# A nanobody against 3-hydroxyacyl-ACP dehydratase

The binder covered a patch of 3-hydroxyacyl-ACP dehydratase from Desulfuromonadales made up of a helix near the N-terminus, the loop following it, and neighboring loops that carry acidic and polar side chains. The binder was a nanobody of 119 residues. All structures and binding effects described here were computed, and none was measured.

Target sequence: MNRMRKAIIASAVGPVELAEGSGKQSFSFDETFLGFAGHFPGYPILPGVLQNLLAQVVSEQVISDPVEFRAIQRAKFSRQLRPGDQIEVEVICRDKEGALYCATKMRVGSEEASSFTLILEKKATT

Starting nanobody: EVQLVESGGGVVQPGGSLRLSCAASGSIDRIGTMAWYRQAPGKQRELVALIYRQGVSMSADSVKGRFTISRVNAKDTVYLQMNSLRPEDTALYYCYMFVLRPGSSEKYWGQGTLVTVSS

Predicted starting complex, target first:
Amino acid sequence: MNRMRKAIIASAVGPVELAEGSGKQSFSFDETFLGFAGHFPGYPILPGVLQNLLAQVVSEQVISDPVEFRAIQRAKFSRQLRPGDQIEVEVICRDKEGALYCATKMRVGSEEASSFTLILEKKATT
Amino acid sequence: EVQLVESGGGVVQPGGSLRLSCAASGSIDRIGTMAWYRQAPGKQRELVALIYRQGVSMSADSVKGRFTISRVNAKDTVYLQMNSLRPEDTALYYCYMFVLRPGSSEKYWGQGTLVTVSS
Repeated sequence: MNRMRKAIIASAVGPVELAEGSGKQSFSFDETFLGFAGHFPGYPILPGVLQNLLAQVVSEQVISDPVEFRAIQRAKFSRQLRPGDQIEVEVICRDKEGALYCATKMRVGSEEASSFTLILEKKATT
Repeated sequence: EVQLVESGGGVVQPGGSLRLSCAASGSIDRIGTMAWYRQAPGKQRELVALIYRQGVSMSADSVKGRFTISRVNAKDTVYLQMNSLRPEDTALYYCYMFVLRPGSSEKYWGQGTLVTVSS
């Protein structure tokens, strides 16, 4: 898990652009990216679970607290994300009843590739 | 414009060692992945080892324990320390770098440096 997060962070093309409750960051992966291993031979596609992790990495920068993944809602995947795509990840995070709801859109250029809402939970402080 | 300059290839006996190096020239914002590939005669080019900016690395199974990749970010340079060389390591070795840019990230390849392992 730490290795995958580090590989994702290394693939950011620039810093996150933060606004009130939201963040936007772009990533680009080549064929050597760890997340393509075995998915699929000859035709690498970024798996949905790593798209969720990408959104979580951006959301953590918006929230500024350690968080744990709980669930995904309303996932739509309309375009495969492939090596060479410049992927713009936009998250809008809201606090609801002690959970964090981070609505995510991922785009390549003007084309939406996926959307979903991450449900994250702040780690307990002691 | 980015150019990759490789060095360190040569002829060596089995069991010997070589150190390959590759430096990027030009104005470079950020290099995410640095890697070494190789291509033996009659075979397809294959990944030998890669290293991310933060130092996380991986190697092909065929070279694991014998080859070590490293990078010096301040010099935009990647190295491949090749130990316990075998005849099947004979190949043209290519430097590879993935340069991250807003709007368009680009791949760069060196011309290759020949490594020959023969008795």

Residues are numbered sequentially along each chain, without an antibody numbering scheme. Every replacement was made in the nanobody, and each trial was built on and compared with the template, the leading design at that point.

At the start, the nanobody's CDR2 lay along the target's helix from Arg3 to Ala10 and also reached target Thr32 and Leu34. CDR3 covered target Ser11 and the stretch from Ser28 to Glu31, with a further link to target Gln86.

## CDR1 and CDR2 beside the helix

Trial 1 made Thr33Tyr/Arg53Ser, and the variant was predicted to bind worse. In the template, Thr33 of CDR1 had grazed target Asp30 and Thr32, while Arg53 of CDR2 had just reached target Ala10. The variant could not be placed reliably on the target. A tyrosine ring may have been too large for the space, or serine too short to stand in for arginine, but the two effects could not be separated. Neither replacement was kept.

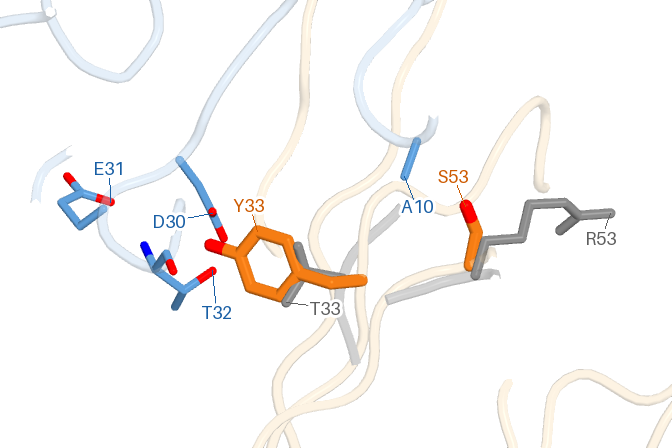
Thr33Tyr/Arg53Ser overlaid on the template's pose near target Ala10, Asp30, Glu31 and Thr32, with old side chains gray, new ones orange and target residues blue. Throughout, dashed lines are the polar contacts of just the one model drawn; the text follows the consensus of the predictions, so the two can differ.

Trial 2 introduced Gln54Asn/Ser57Trp in CDR2, and predicted binding was much stronger. Gln54 had rested against target Ala10. Asn54 kept that contact and added a hydrogen bond to the backbone of target Lys6, suggesting that the shorter side chain held its amide at a better distance from the helix. Trp57 made the same backbone hydrogen bond to target Arg3 as serine had. Elsewhere, the nanobody's Arg30 gained a hydrogen bond to the backbone of target Ala12, and its Tyr52 lost one to the backbone of target Thr32. Neither replacement was tested alone, so the gain belonged to the pair, which entered the template.

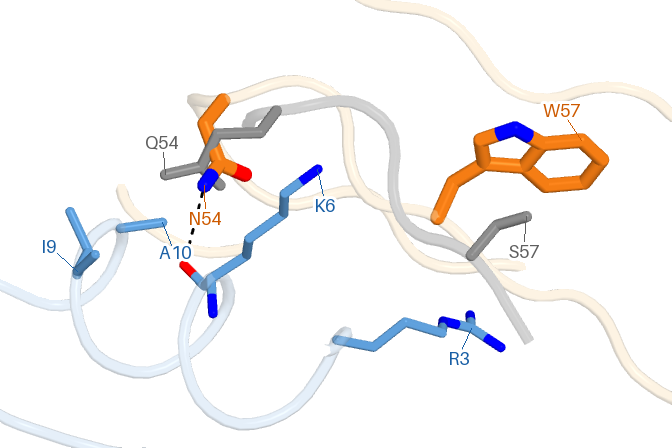
Gln54Asn/Ser57Trp with target Arg3, Lys6, Ile9 and Ala10.

## The central contacts of CDR2 and CDR3

With Tyr52Arg/Leu100Val, trial 3 gave far weaker predicted binding. Tyr52 had lain against target Ala7, Ala10 and Leu34, a nonpolar patch well suited to an aromatic ring, and Leu100 of CDR3 had met target Ser11 and Ser28. No dependable binding arrangement emerged for the variant. Arginine would bring a charge to that patch and valine would shorten the reach of CDR3, so either could have contributed. The template stayed as it was.

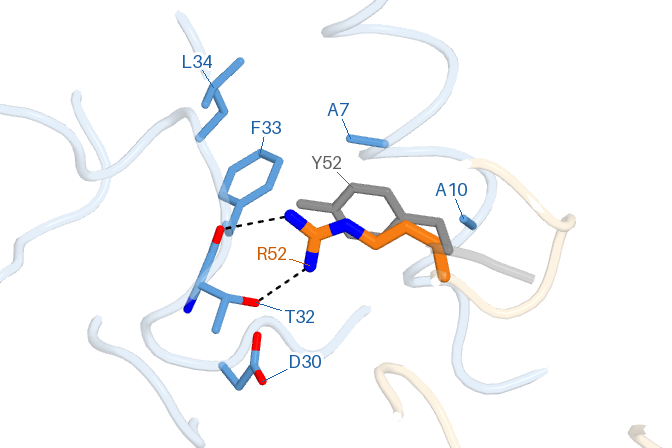
Tyr52Arg among target Ala7, Ala10, Asp30, Thr32, Phe33 and Leu34.

The Arg53Leu/Gly103Asn variant of trial 4 was predicted to bind much worse. Arg53 had by now settled against target Ala10, and the backbone of Gly103 in CDR3 had hydrogen-bonded to target Gln86. The variant's position on the target was uncertain. Leucine lacks the length and charge of arginine, and asparagine might have altered the CDR3 turn, but the contacts did not show which mattered. Both were dropped.

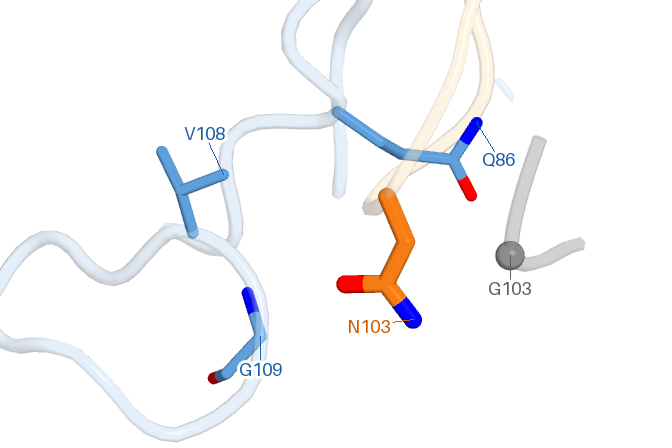
Gly103Asn overlaid on the template's pose, beside target Gln86, Val108 and Gly109.

## CDR1 at the acidic loop

Trial 5 tested Thr33Val alone, and this design was predicted to bind better. Like threonine, valine made only glancing contact with target Asp30 and Thr32, and the backbone hydrogen bond from the nanobody's Trp57 to target Arg3 disappeared. The contacts therefore did not explain the gain. Valine keeps the branched shape of threonine with a methyl in place of the hydroxyl, which may have suited a partly buried site. Val33 was carried forward.

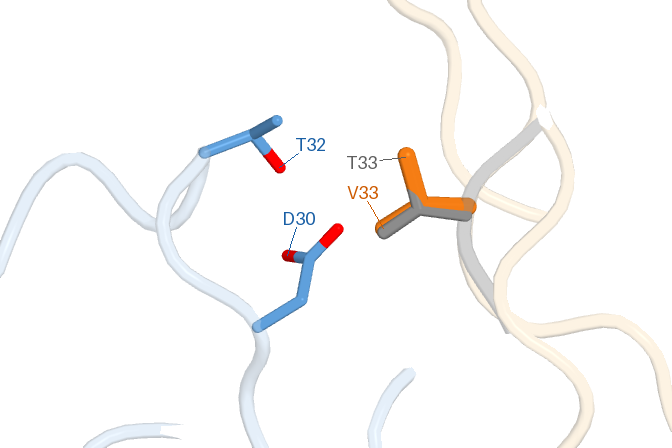
Thr33Val next to target Asp30 and Thr32.

## The tip of CDR3

Predicted binding was stronger in trial 6, which made Pro102Glu/Gly103Pro. Glu102 leaned on target Val13 as proline had, and formed no salt bridge. Pro103 only brushed target Gln86, giving up the backbone hydrogen bond that glycine had made, as might be expected of a residue without a backbone NH. The nanobody's Ser105 gained a backbone hydrogen bond to Gln86 instead, while losing its bond to target Ser28. Moving the proline along by one position may have steadied the loop in a useful shape. Both replacements joined the template.

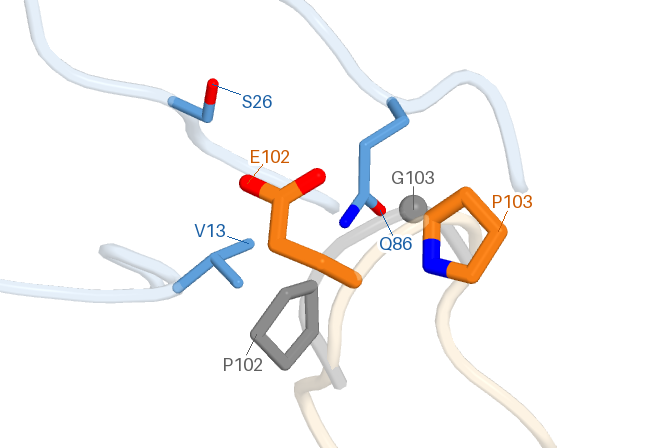
Pro102Glu/Gly103Pro with target Val13, Ser26 and Gln86.

Trial 7, Ser105Thr, left predicted binding much weaker. Ser105 had hydrogen-bonded to target Gln86 through both backbone and side chain, whereas Thr105 merely skimmed target Ser28, Gly84 and Gln86. The nanobody's Arg53 also lost contact with target Ala10. Because threonine retains a hydroxyl, the likely trouble was its extra methyl group, which may have crowded the loop and shifted the fit more widely. Serine was retained.

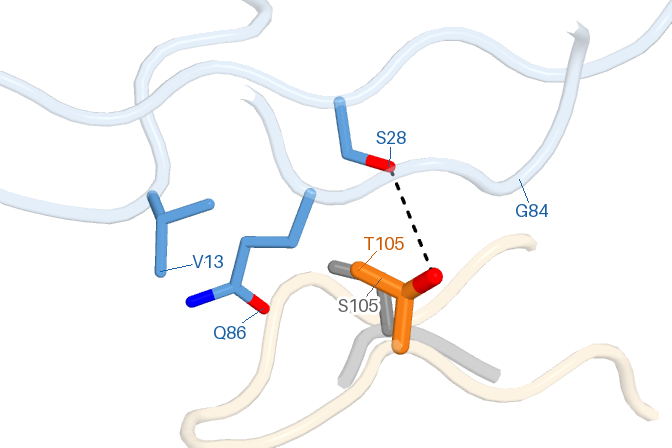
Ser105Thr near target Val13, Ser28, Gly84 and Gln86.

## CDR2 and its neighbors across the patch

Trial 8 combined Leu50Arg/Leu100Met and was predicted to bind far worse. Arg50 still lay against target Thr32, as leucine had. Met100 kept the contacts with target Ser11 and Val13 but lost that with Ser28. The nanobody's Val33, Phe98 and Ser105 gained contacts with target Asp30, Gly84 and Ser28, respectively. Meanwhile, Arg53 left target Ala10, Glu102 left target Val13, and Ser105 lost its backbone bond to target Gln86. A charge without a partner at position 50, or a more flexible side chain at 100, could have unsettled the fit. The pair was discarded.

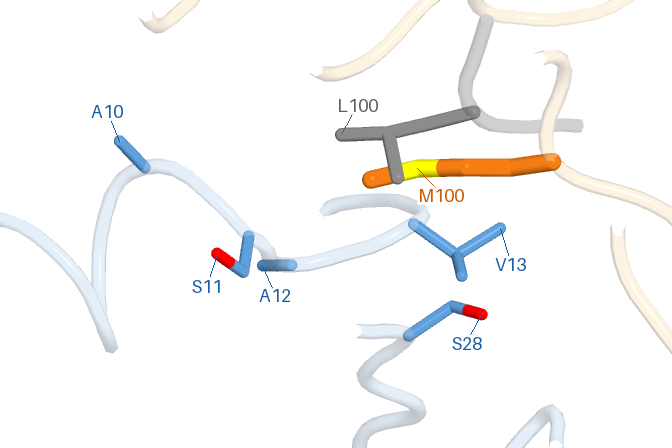
Leu100Met with target Ala10, Ser11, Ala12, Val13 and Ser28.

In trial 9, Asn54Glu/Val56Asp made predicted binding far weaker. Glu54 touched target Ala10 but lacked asparagine's hydrogen bond to the backbone of target Lys6, a bond that a carboxylate cannot donate. Asp56 formed a salt bridge with target Arg3 in place of valine's packing against Arg3 and Lys6, and the nanobody's Arg53 again parted from Ala10. Acids might seem a natural match for these basic residues, but an exposed salt bridge apparently did not make up for the lost fit. The template was unchanged.

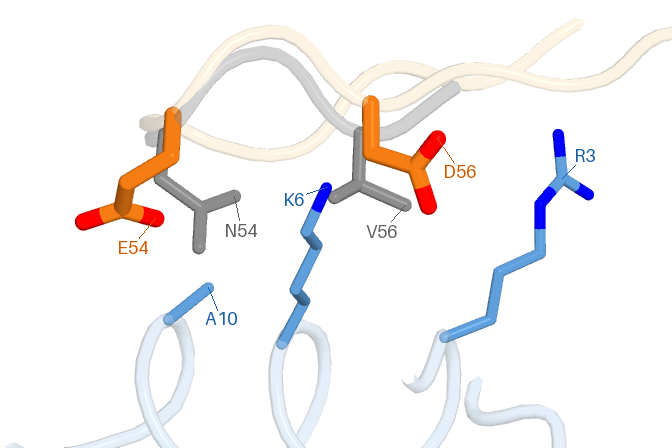
Asn54Glu/Val56Asp facing target Arg3, Lys6 and Ala10.

Leu50Phe, in trial 10, was predicted to bind much worse. Leu50 had sat against target Thr32, but the variant adopted a different pose, with Phe50 against target Phe40 and Ile45. The ring was probably too bulky for the original site. Together with the arginine variant, this suggested limited room at position 50, and leucine stayed.

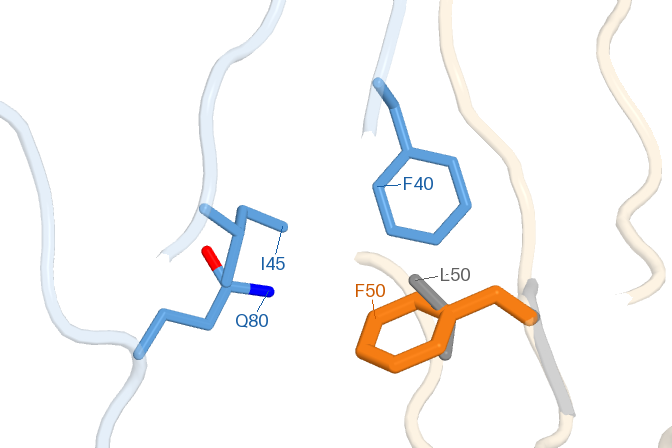
Leu50Phe with target Phe40, Ile45 and Gln80, the template superimposed on the variant.

Trial 11 tried Arg53Phe, for which predicted binding was far weaker. The arginine had contacted target Ala10, and with phenylalanine the model found no convincing placement. Serine and leucine here had also accompanied losses, though each had come with another replacement. A long, flexible, charged side chain thus appeared to suit the position, although its modest contact did not explain so large an effect. Arg53 remained.

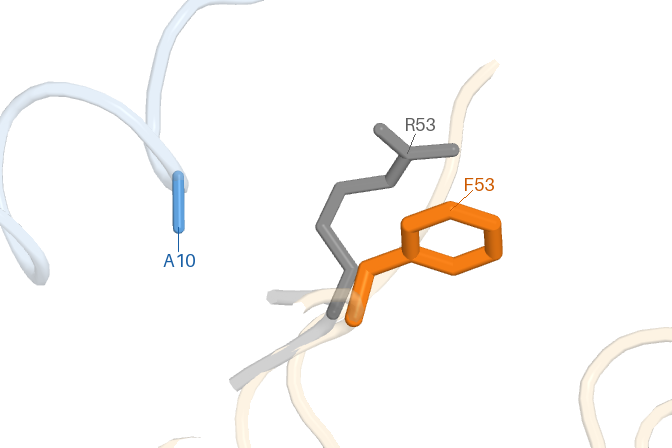
Arg53Phe overlaid on the template's pose beside target Ala10.

## CDR3 near target Gln86

Trial 12 made Glu102Ser/Ser104Ala, and predicted binding was about the same. Ser102 only grazed target Val13 and Gln86, where glutamate had rested on Val13. Ala104 stayed at the fringe of Gln86, as serine had. The nanobody's Arg101 and Ser105 lost their hydrogen bonds to Gln86, while Ser105 regained one to target Ser28. The Gln86 bonds therefore seemed replaceable, and their loss alone probably did not account for trial 7. The template was kept.

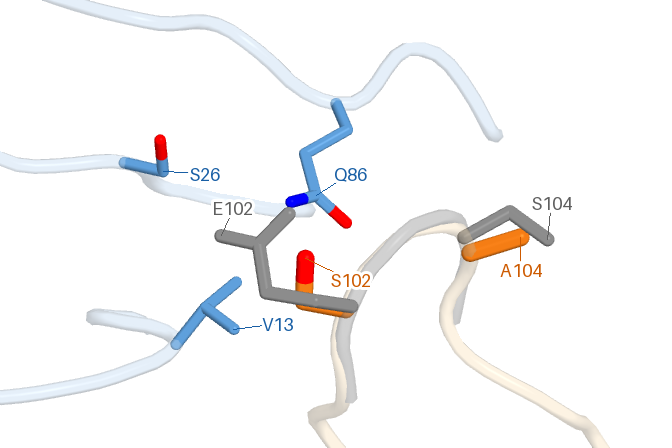
Glu102Ser/Ser104Ala with target Val13, Ser26 and Gln86.

The Ser104Thr design of trial 13 was predicted to bind about as well as the template. Either side chain made only slight contact with target Gln86, and the nanobody's Val56 lost its contact with target Arg3. Position 104 seemed exposed enough to accept the methyl group that position 105 had not. The replacement was not adopted.

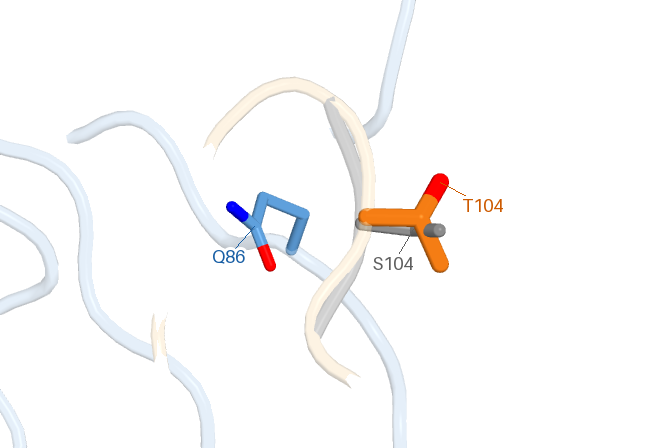
Ser104Thr beside target Gln86.

## The base of CDR1 and the CDR3 stem

For Gly32Arg in trial 14, predicted binding was much weaker. The nanobody's Gly32 had been in faint contact with target Ala10, and the variant had no well-defined position on the target. There may have been no room for a long side chain, or CDR1 may have needed the backbone freedom of glycine. Glycine was kept.

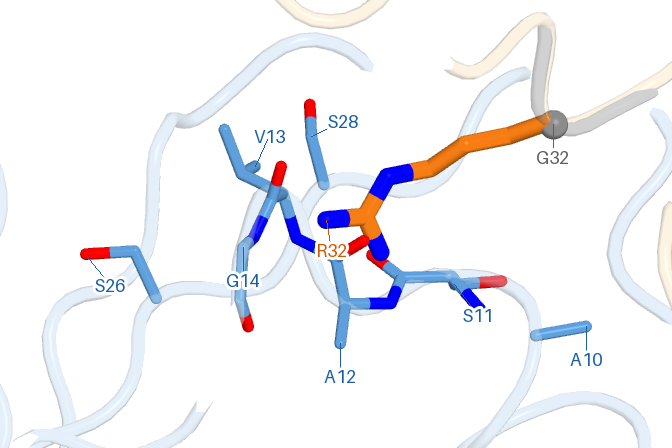
Gly32Arg overlaid on the template's pose, near target Ala10 to Gly14, Ser26 and Ser28.

Trial 15 introduced Tyr96Thr/Phe98Met, and the variant was predicted to bind far worse. Tyr96 had both leaned on and hydrogen-bonded to target Asp30, while Phe98 had covered target Ser28, Phe29 and Asp30. The pose changed, leaving Thr96 without a consistent partner and Met98 against target Ser11, Val13 and Ser28. The rings probably anchored CDR3 on this loop, though their separate contributions were not tested. Neither replacement was taken up.

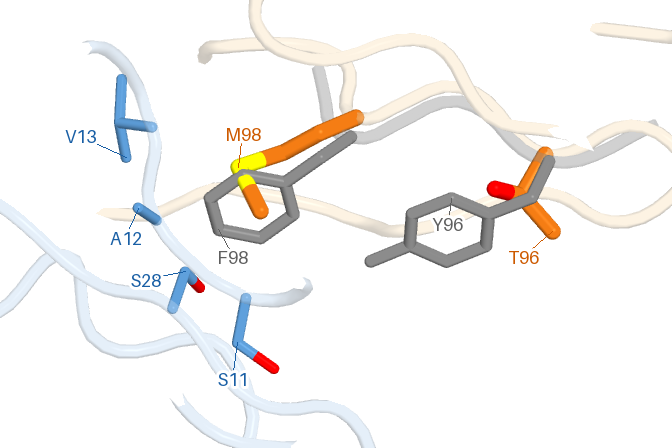
Tyr96Thr/Phe98Met with target Ser11, Ala12, Val13 and Ser28, the template superimposed on the variant.

## The resulting interface

The best design overall came from trial 6 and carried Thr33Val/Gln54Asn/Ser57Trp/Pro102Glu/Gly103Pro. It was predicted to bind far better than the starting nanobody, and its interface was modelled with confidence.

Final nanobody: EVQLVESGGGVVQPGGSLRLSCAASGSIDRIGVMAWYRQAPGKQRELVALIYRNGVWMSADSVKGRFTISRVNAKDTVYLQMNSLRPEDTALYYCYMFVLREPSSEKYWGQGTLVTVSS

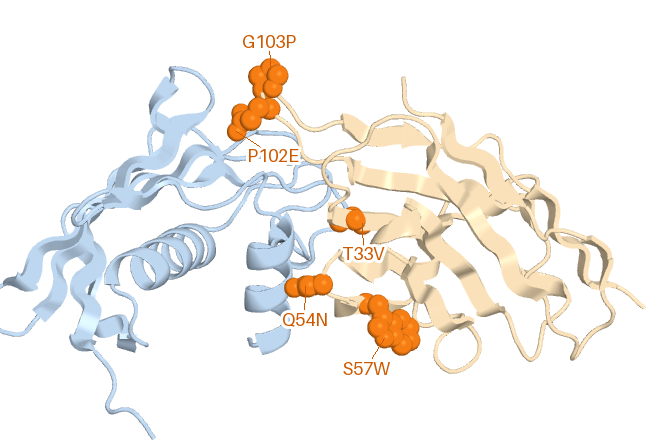
The whole final complex, with the target pale blue, the nanobody pale orange and the side chains that differ from the start as orange spheres.

Along the target's helix, the predictions favored an aromatic nanobody residue at 52 over target Ala7 and Ala10, arginine at 53, a short hydrogen-bond donor at 54 for the backbone of target Lys6, and a nonpolar residue at 56. Asn54 was favored together with Trp57. On the target's Ser28 to Thr32 loop, they favored the nanobody's rings at 96 and 98, leucine at 50 and valine at 33, while Lys107 paired with target Glu31. In CDR3, Leu100 covered target Ser11, Val13 and Ser28, and the preferred tip had Glu102 with Pro103 and a small serine at 105. Positions 102 and 104 tolerated some variation.

The predictions argued against extra bulk at nanobody positions 32, 50 and 105, and against phenylalanine at 53. With less certainty about individual residues, they also disfavored acids at 54 and 56, arginine at 50 or 52, and removal of the CDR3 rings. Overall, they favored a close fit with small adjustments over added charges or large side chains in the middle of the interface.